# Substitutions in a minibinder designed against ribonuclease VapC

Target, bacterial ribonuclease VapC: MRPILLDTNAYSDFMQGVADIVEIIALADRIYLSSTVLGELLSGFAVGKREAQNRLELTKFLRSPRVEILSITDSTADFYATIYANLRRKGRPIPTNDMWIAASAMECGAILITRDQHFAHIENLRLGQTAADIMP

Starting binder: MSRVARELLEEVVRELKKVLEVPAEEFEAKAVREISYLKSQLEAQPKKSKDLKESIALLGEFLAKSLKPSFTEKDMRKFIKEIIKKVEEKLA

Co-folded model of the target and the binder:
């Protein structure tokens, strides 16, 4: 089974108990969060009303042996550059953070779990929203 | 259910009973590791009966719940006992 990578909203949906995401996470063998997603989560916690509780939940999530944080490296940057060039040729720019998230997913061969339609323009990116999307 | 699938479900019951004997300080890490391993062994089967698919789903549900602090050691032990009971029913 391919690993999954959660975007920021997918992580939040899991914590809220959204059924499709809970099922995806129950099925997955390996769960990634990229450094970009982590930065978005932590910044949202810092400006929100429940920072201490949200950080406690994230700490528990990250301690799981199924969960791994992905760093951005020069290899990630190669995927980023390819994504950027392809989107520019199509005239379909997307937010910079989304390009880094997509680069991380492609680099590690993961299925990106997201509701964000921006990612649909990226060639060769595997996307999922339901348990059926992550089954081989 | 095939003989191999039956043997794997018997192993699930046997290994989860051992996990219930683990002392509190080691329990969560051992439970998560063992359940992850058992789940992947069941998933490796090329054909999956209804009983095998349901057993995989129970193990996966444990793993999803274990990612949240609200699923305590007491809850984990209770859930493992329920998995054992349901898998034993499939073997009967």
């Amino acid at each position: 089974m391919r690993p999954i990578l959660l975007d920021t909203n997918a992580y939040s949906d899991f914590m809220q108990g959204v059924a499709d995401i809970v099922e995806i996470i129950a099925l997955a063998d390996r769960i990634y969060l990229s450094s970009t997603v982590l930065g978005e989560l932590l910044s949202g916690f810092a400006v929100g009303k429940r920072e201490a509780q949200n950080r406690l939940e994230l700490t528990k999530f990250l301690r799981s042996p199924r969960v791994e944080i992905l760093s951005i490296t020069d290899s990630t940057a190669d995927f980023y550059a390819t994504i950027y060039a392809n989107l520019r040729r199509k005239g379909r720019p997307i937010p910079t953070n989304d390009m880094w998230i997509a680069a991380s997913a492609m680099e590690c061969g993961a299925i990106l779990i997201t509701r964000d339609q921006h990612f649909a323009h990226i060639e060769n990116l595997r996307l999922g929203q339901t348990a059926a999307d992550i089954m081989p | 259910m095939s003989r191999v699938a039956r043997e794997l479900l018997e192993e699930v019951v046997r290994e989860l009973k051992k996990v219930l004997e683990v002392p509190a300080e080691e329990f969560e890490a051992k439970a998560v590791r063992e359940i992850s391993y058992l789940k992947s062994q069941l998933e490796a089967q090329p054909k999956k009966s209804k009983d095998l698919k349901e057993s995989i789903a129970l193990l996966g549900e444990f793993l999803a719940k274990s990612l949240k602090p609200s699923f305590t050691e007491k809850d984990m032990r209770k859930f493992i006992k329920e998995i054992i009971k349901k898998v034993e029913e499939k073997l009967a």

All structures and binding changes described here were predicted computationally, and none was measured.

## Helix 3 and the following loop

Bearing the substitutions leucine 63 to aspartate and lysine 68 to tryptophan, the binder was predicted to bind far less strongly than the starting design. Binder Leu63 had rested against target Arg66 and hydrogen-bonded to it through the backbone, while binder Lys68 had touched target Phe14 and Met15 and hydrogen-bonded to the Phe14 backbone. The variant could not be placed reliably, and the starting design remained the current lead.

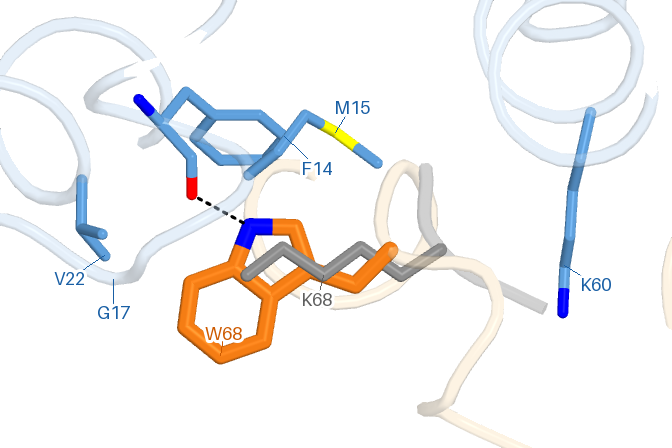
Lysine 68 to tryptophan, with the old side chain gray, the new one orange and target residues, including Phe14 and Met15, blue. Only one of the repeated predictions is pictured each time, with dashes for its possible hydrogen bonds; the text follows the consensus of the predictions, so the two can differ.

The next step examined leucine 63 to phenylalanine alone, and the result was a large predicted loss. No dependable complex emerged. Because the side chain stayed hydrophobic, the space beside target Arg66 may have required leucine's size and shape as well.

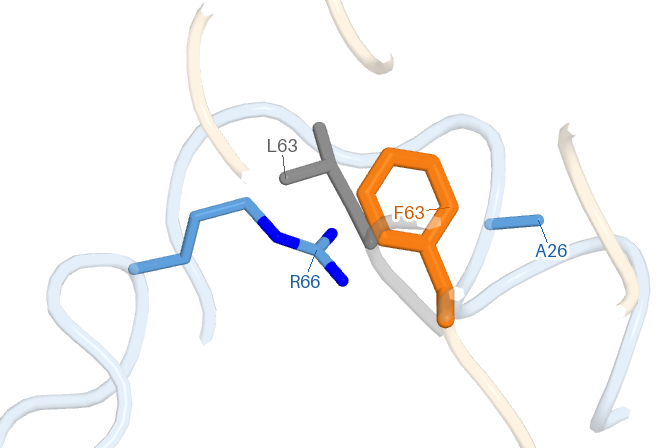
Leucine 63 to phenylalanine, beside target Ala26 and Arg66.

Changing proline 69 to isoleucine made the modelled binder hold the target more tightly. In the loop after helix 3, proline had contacted target Glu57 and Lys60. Isoleucine kept both, reached target Leu56 and added a backbone hydrogen bond to Glu57. Its branched hydrocarbon and its backbone NH, which proline lacks, may both have helped. This variant became the current lead.

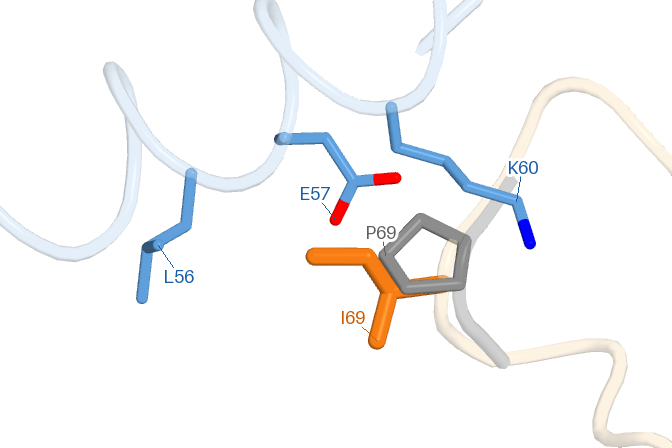
Proline 69 to isoleucine, beside target Leu56, Glu57 and Lys60.

For alanine 24 to proline, lysine 68 to tyrosine and isoleucine 69 to proline together, the prediction was reduced binding. Binder Tyr68 hydrogen-bonded to the target's Phe14 backbone, which Lys68 no longer did in the current lead, but Pro69 gave up target Leu56 and the bond to Glu57. Binder position 24 made no lasting contact, although proline can disturb a helix. The three effects could not be separated, and none of the substitutions was kept.

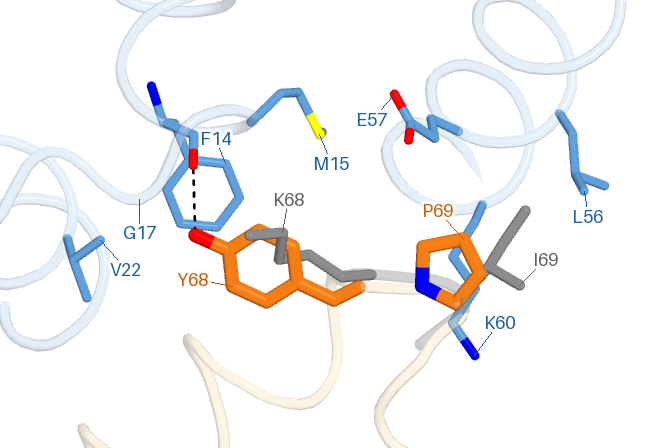
Lysine 68 to tyrosine and isoleucine 69 to proline, near target Phe14, Met15, Leu56 and Glu57.

The computed consequence of leucine 67 to tryptophan for complex formation was a large loss. From binder helix 3, Leu67 had nestled against the rings of target Phe14 and Phe61. The variant had no trustworthy placement, perhaps because the much larger indole did not fit this hydrophobic site.

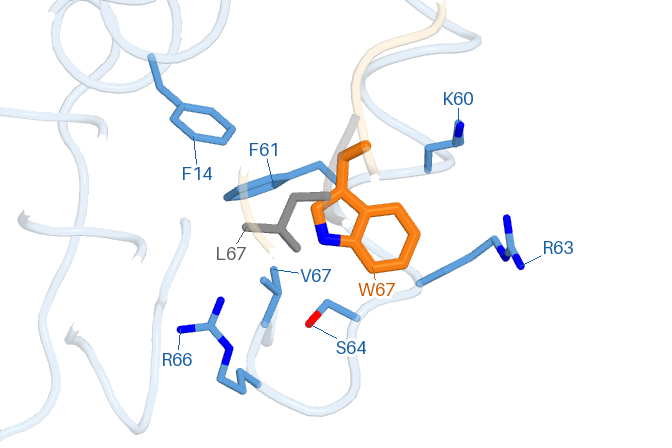
Leucine 67 to tryptophan, near target Phe14 and Phe61.

With alanine 64 to tyrosine and leucine 67 to lysine, the binder was expected to bind much less strongly than the current lead. Binder Ala64 had sat against target Ile25 and Ala26, and Leu67 against the two target phenylalanines. No reliable complex was obtained. Either a bulky ring in place of a methyl group or a charge on a nonpolar surface could have been responsible.

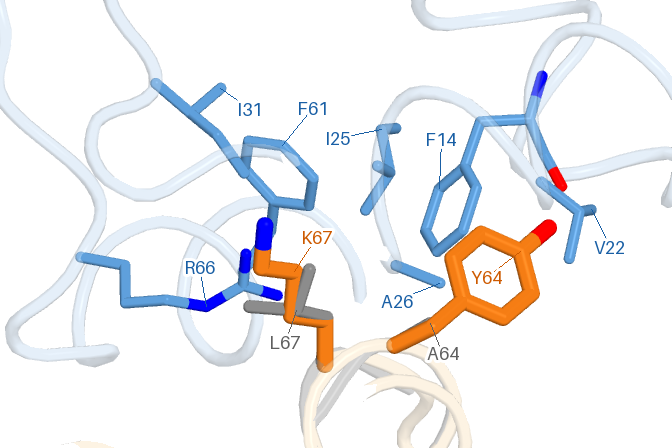
Alanine 64 to tyrosine and leucine 67 to lysine, laid onto the earlier design's pose near target Phe14, Ile25, Ala26 and Phe61.

Binding was next examined for lysine 68 to phenylalanine with methionine 76 to serine, and the result was a predicted loss. Binder Phe68 touched target Phe14 and Met15, as lysine had. In binder helix 4, Ser76 lost methionine's glancing contact with target Lys60, and binder Ile69 also lost its hydrogen bond to target Glu57. Neither substitution was isolated, and both were dropped.

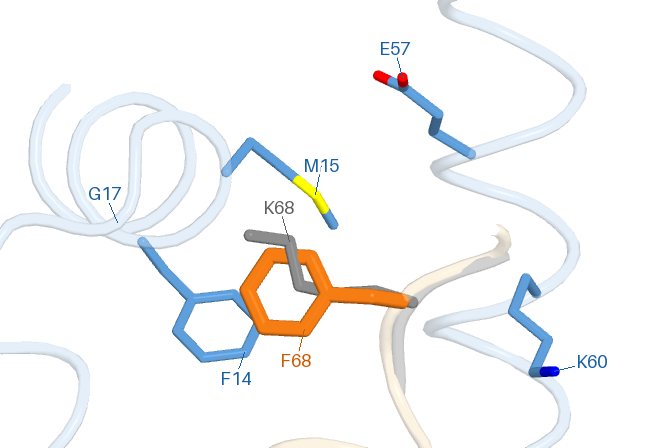
Lysine 68 to phenylalanine, beside target Phe14 and Met15.

## Helices 1 to 3 and the loop contacts

Together, glutamate 43 to lysine, serine 66 to tyrosine and isoleucine 69 to leucine made the binder's predicted hold on the target far weaker. Binder Glu43 had lain near the like-charged target Asp29, Ser66 had grazed target Lys60, and Ile69 had covered target Leu56, Glu57 and Lys60. Lysine should have relieved the repulsion, so added bulk at 66 or altered branching at 69 seemed likelier causes, but there was no credible complex to check.

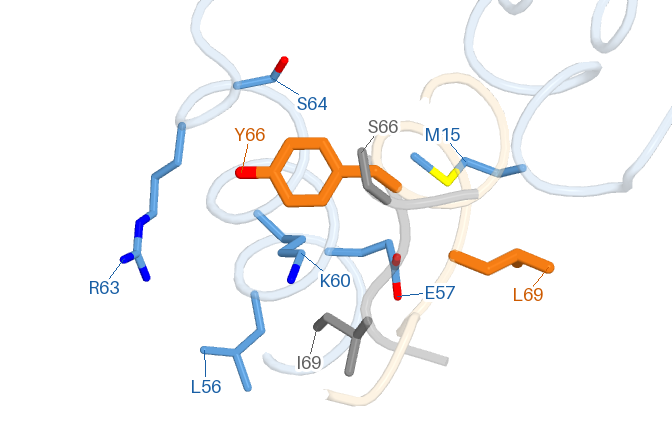
Serine 66 to tyrosine and isoleucine 69 to leucine, laid onto the earlier design's pose near target Leu56, Glu57 and Lys60.

The following step combined arginine 14 to glutamate, alanine 64 to lysine and leucine 67 to phenylalanine, and the prediction was sharply reduced binding. Binder Arg14, in helix 1, had made no persistent target contact, whereas Ala64 and Leu67 had both met nonpolar surface. Enlarging both may have crowded helix 3 off the target, although the variant's position was too uncertain to tell.

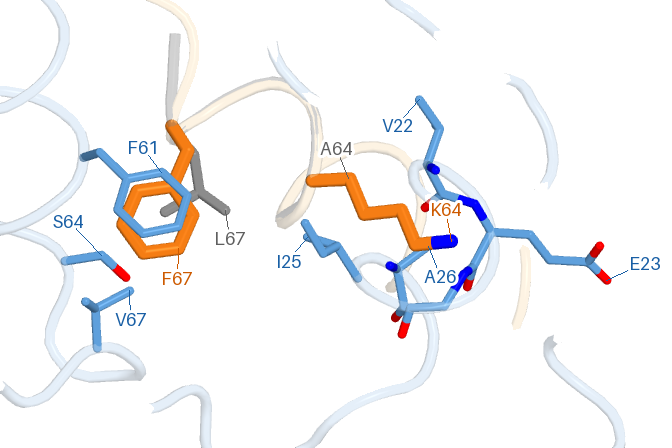
Alanine 64 to lysine and leucine 67 to phenylalanine, laid onto the earlier design's pose near target Ile25, Ala26 and Phe61.

For alanine 29 to aspartate, serine 36 to aspartate and lysine 68 to tyrosine, the modelled effect on complex formation was a large gain. Binder Tyr68 lay against target Phe14 and Met15 and hydrogen-bonded to the Phe14 backbone, a pairing suited to an aromatic ring with a hydroxyl group. Binder Asp36 met the oppositely charged target Arg66, which serine had only brushed. The binder's Asp29 had no steady partner on the target, and its Ile69 lost the bond to target Glu57.

Tyr68 was a plausible contributor, but it had also appeared in a variant with weaker predicted binding, and no substitution could be credited alone. All three were carried forward with Ile69 in the current lead.

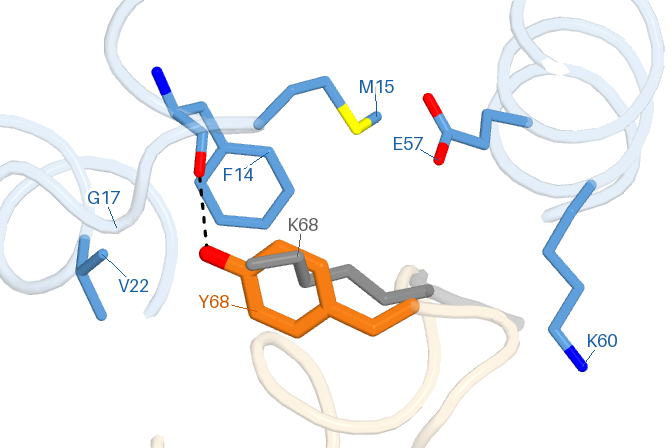
Lysine 68 to tyrosine, beside target Phe14 and Met15.

Bearing tyrosine 68 to isoleucine, the binder was predicted to bind far less strongly. Isoleucine still touched target Phe14 but lost Met15 and the hydrogen bond. Binder helix 3 gained contacts with target Val22, Lys60 and Ser64, while helix 2 lost contacts with target Pro65 and Arg66 and a hydrogen bond to Leu27. This single substitution suggested that tyrosine helped to set the orientation of the whole binder.

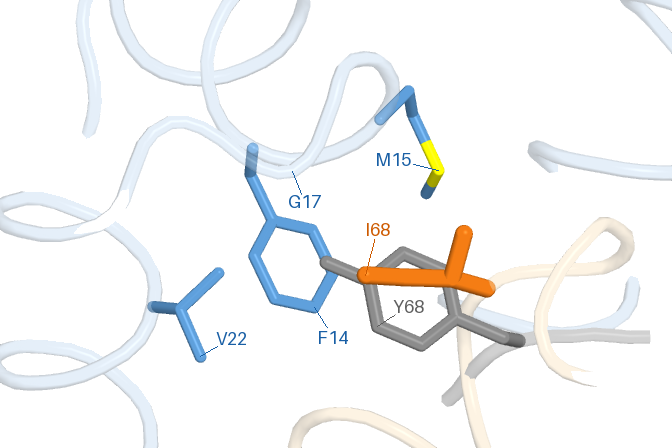
Tyrosine 68 to isoleucine, near target Phe14, Met15 and Val22.

When proline 23 to lysine, leucine 67 to isoleucine and isoleucine 69 to proline were examined together, the result was a large loss in computed binding. No convincing complex was found. Binder Pro23 had made no lasting target contact, and Pro69 reversed an earlier favorable substitution. Isoleucine, which branches closer to the backbone than leucine, may also have fitted poorly against target Phe14 and Phe61.

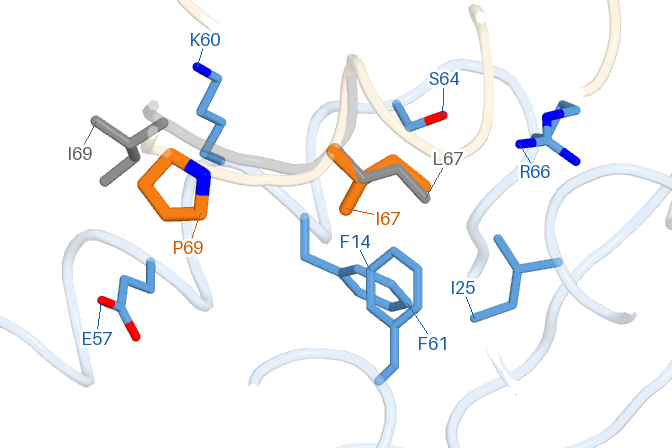
Leucine 67 to isoleucine and isoleucine 69 to proline, near target Phe14, Glu57, Lys60 and Phe61.

On its own, leucine 67 to tyrosine made the modelled binder adhere much less tightly. As with tryptophan, the variant could not be positioned with confidence. The site at target Phe14 and Phe61, though itself aromatic, appeared to prefer leucine's compact shape to another ring.

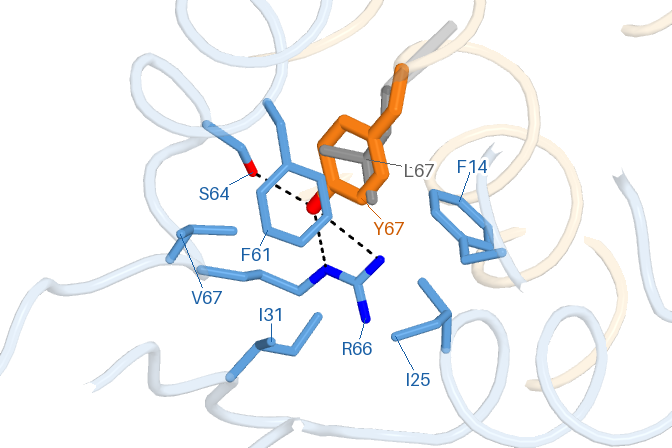
Leucine 67 to tyrosine, near target Phe14, Ile25 and Phe61.

## Helix 2 and neighboring contacts

For glutamate 28 to lysine with tyrosine 68 to methionine, the prediction was greatly reduced binding. Binder Glu28 had formed a salt bridge with target Lys60, so the reversal probably brought like charges together. Methionine also lacked the ring and hydroxyl that tyrosine had offered to target Phe14 and Met15. No reliable structure resulted, and either substitution could have caused the loss.

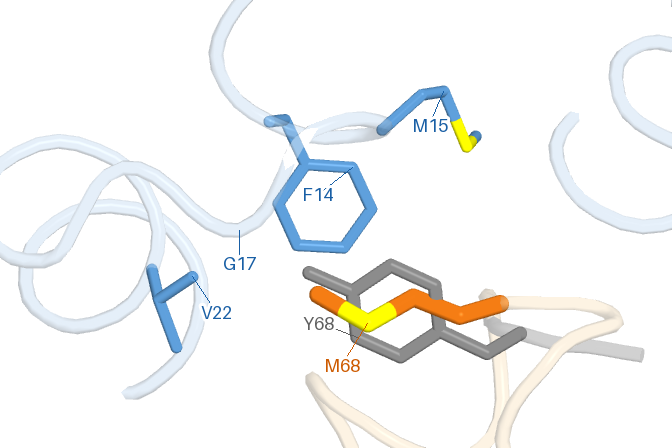
Tyrosine 68 to methionine, beside target Phe14 and Met15.

The predicted consequence of aspartate 36 to serine and glutamate 43 to methionine was a gain in binding. Binder Met43 removed a negative charge from beside target Asp29 and made a nonpolar contact with target Met135. Binder Ser36 only skimmed target Arg66, but Val32 now reached it. Binder Ser40 also gained a hydrogen bond to target Asp29, while Ala64 lost touch with target Ile25.

Relief of charge repulsion was a reasonable explanation, although the substitutions were not tested separately. Both were kept in the current lead, which showed that Asp36 was dispensable in this setting.

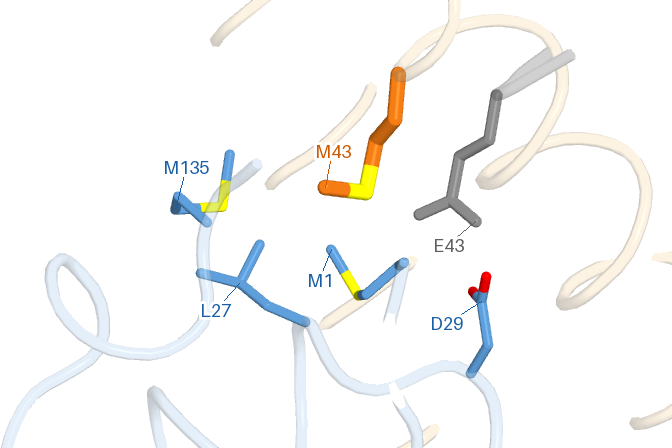
Glutamate 43 to methionine, near target Leu27, Asp29 and Met135.

Carrying arginine 33 to tyrosine and phenylalanine 71 to aspartate, the binder was expected to bind far less strongly. Binder Tyr33 lost arginine's contact with target Pro65, and Asp71 made only faint contact with target Lys60. These small changes did not explain so large a loss. Phe71 had no steady target contact, but it may have supported the binder's own fold.

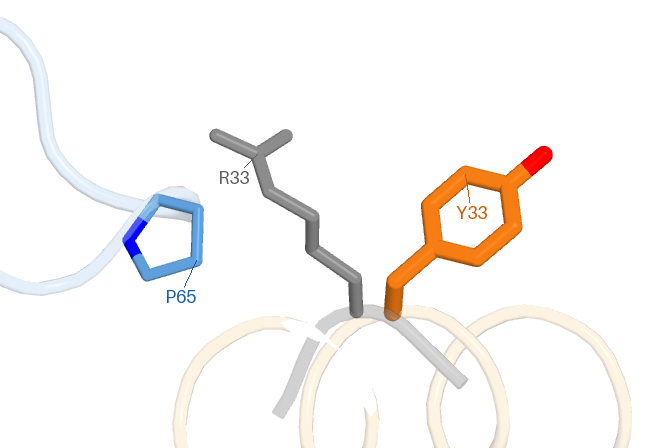
Arginine 33 to tyrosine, near target Pro65.

Binding was examined for glutamate 28 to tyrosine, serine 36 to glutamine and alanine 64 to leucine, and the result was a large predicted loss relative to the current lead. Binder Tyr28 traded the salt bridge for contacts with target Lys60, Arg63 and Ser64. Binder Gln36 touched target Asp29 and Arg66 and hydrogen-bonded to the Asp29 backbone, while Leu64 spread across target Phe14, Val22 and Ala26. The missing salt bridge or crowding at position 64 may have outweighed these wider contacts.

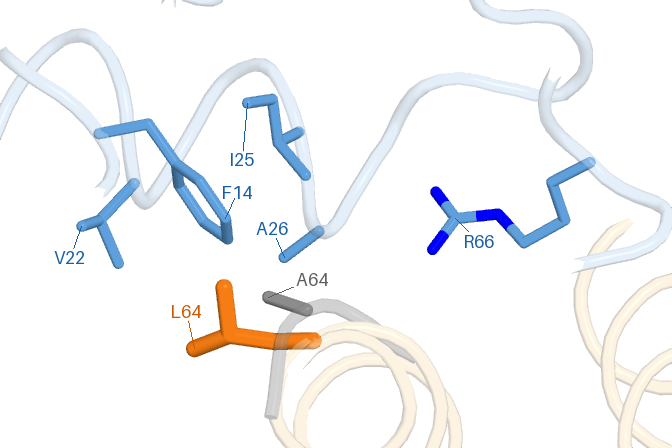
Alanine 64 to leucine, near target Phe14, Val22 and Ala26.

## The whole interface

The best design carried alanine 29 to aspartate, glutamate 43 to methionine, lysine 68 to tyrosine and proline 69 to isoleucine. It was predicted to bind far more strongly than the starting design, with a confidently modelled interface.

Best design: MSRVARELLEEVVRELKKVLEVPAEEFEDKAVREISYLKSQLMAQPKKSKDLKESIALLGEFLAKSLYISFTEKDMRKFIKEIIKKVEEKLA

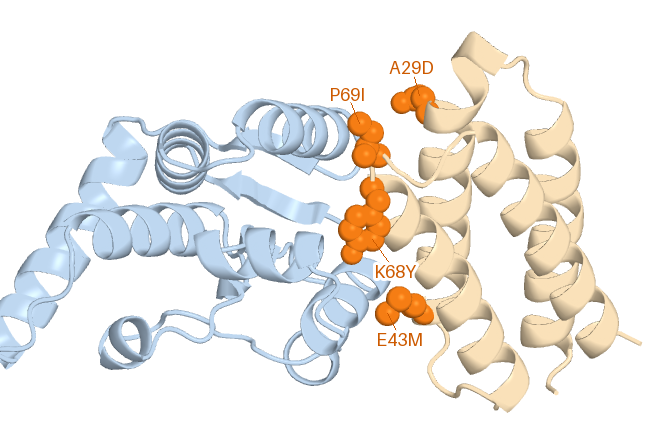
The whole final complex, with the target pale blue, the binder pale orange and the side chains that differ from the start as orange spheres.

The predictions favored a closely fitted nonpolar face on binder helix 3: leucine at 63 against target Arg66, alanine at 64 against target Ala26, and leucine at 67 against target Phe14 and Phe61. In the following loop, they favored tyrosine at 68, covering target Phe14 and Met15 while supplying a hydrogen bond, and isoleucine at 69, reaching target Leu56. On helix 2, the preferred design paired Glu28 with target Lys60 and Lys39 with target Asp29, set Val32 and Arg33 against target Pro65, and presented an uncharged methionine at 43 to target Met135.

Single substitutions argued against aromatic rings at binder positions 63 and 67, isoleucine at 68 and proline at 69. Combined substitutions argued, less directly, against large side chains at 64, loss of the acid at 28 and a negative charge at 43. Overall, predicted binding followed matching shape and charge more closely than breadth of contact.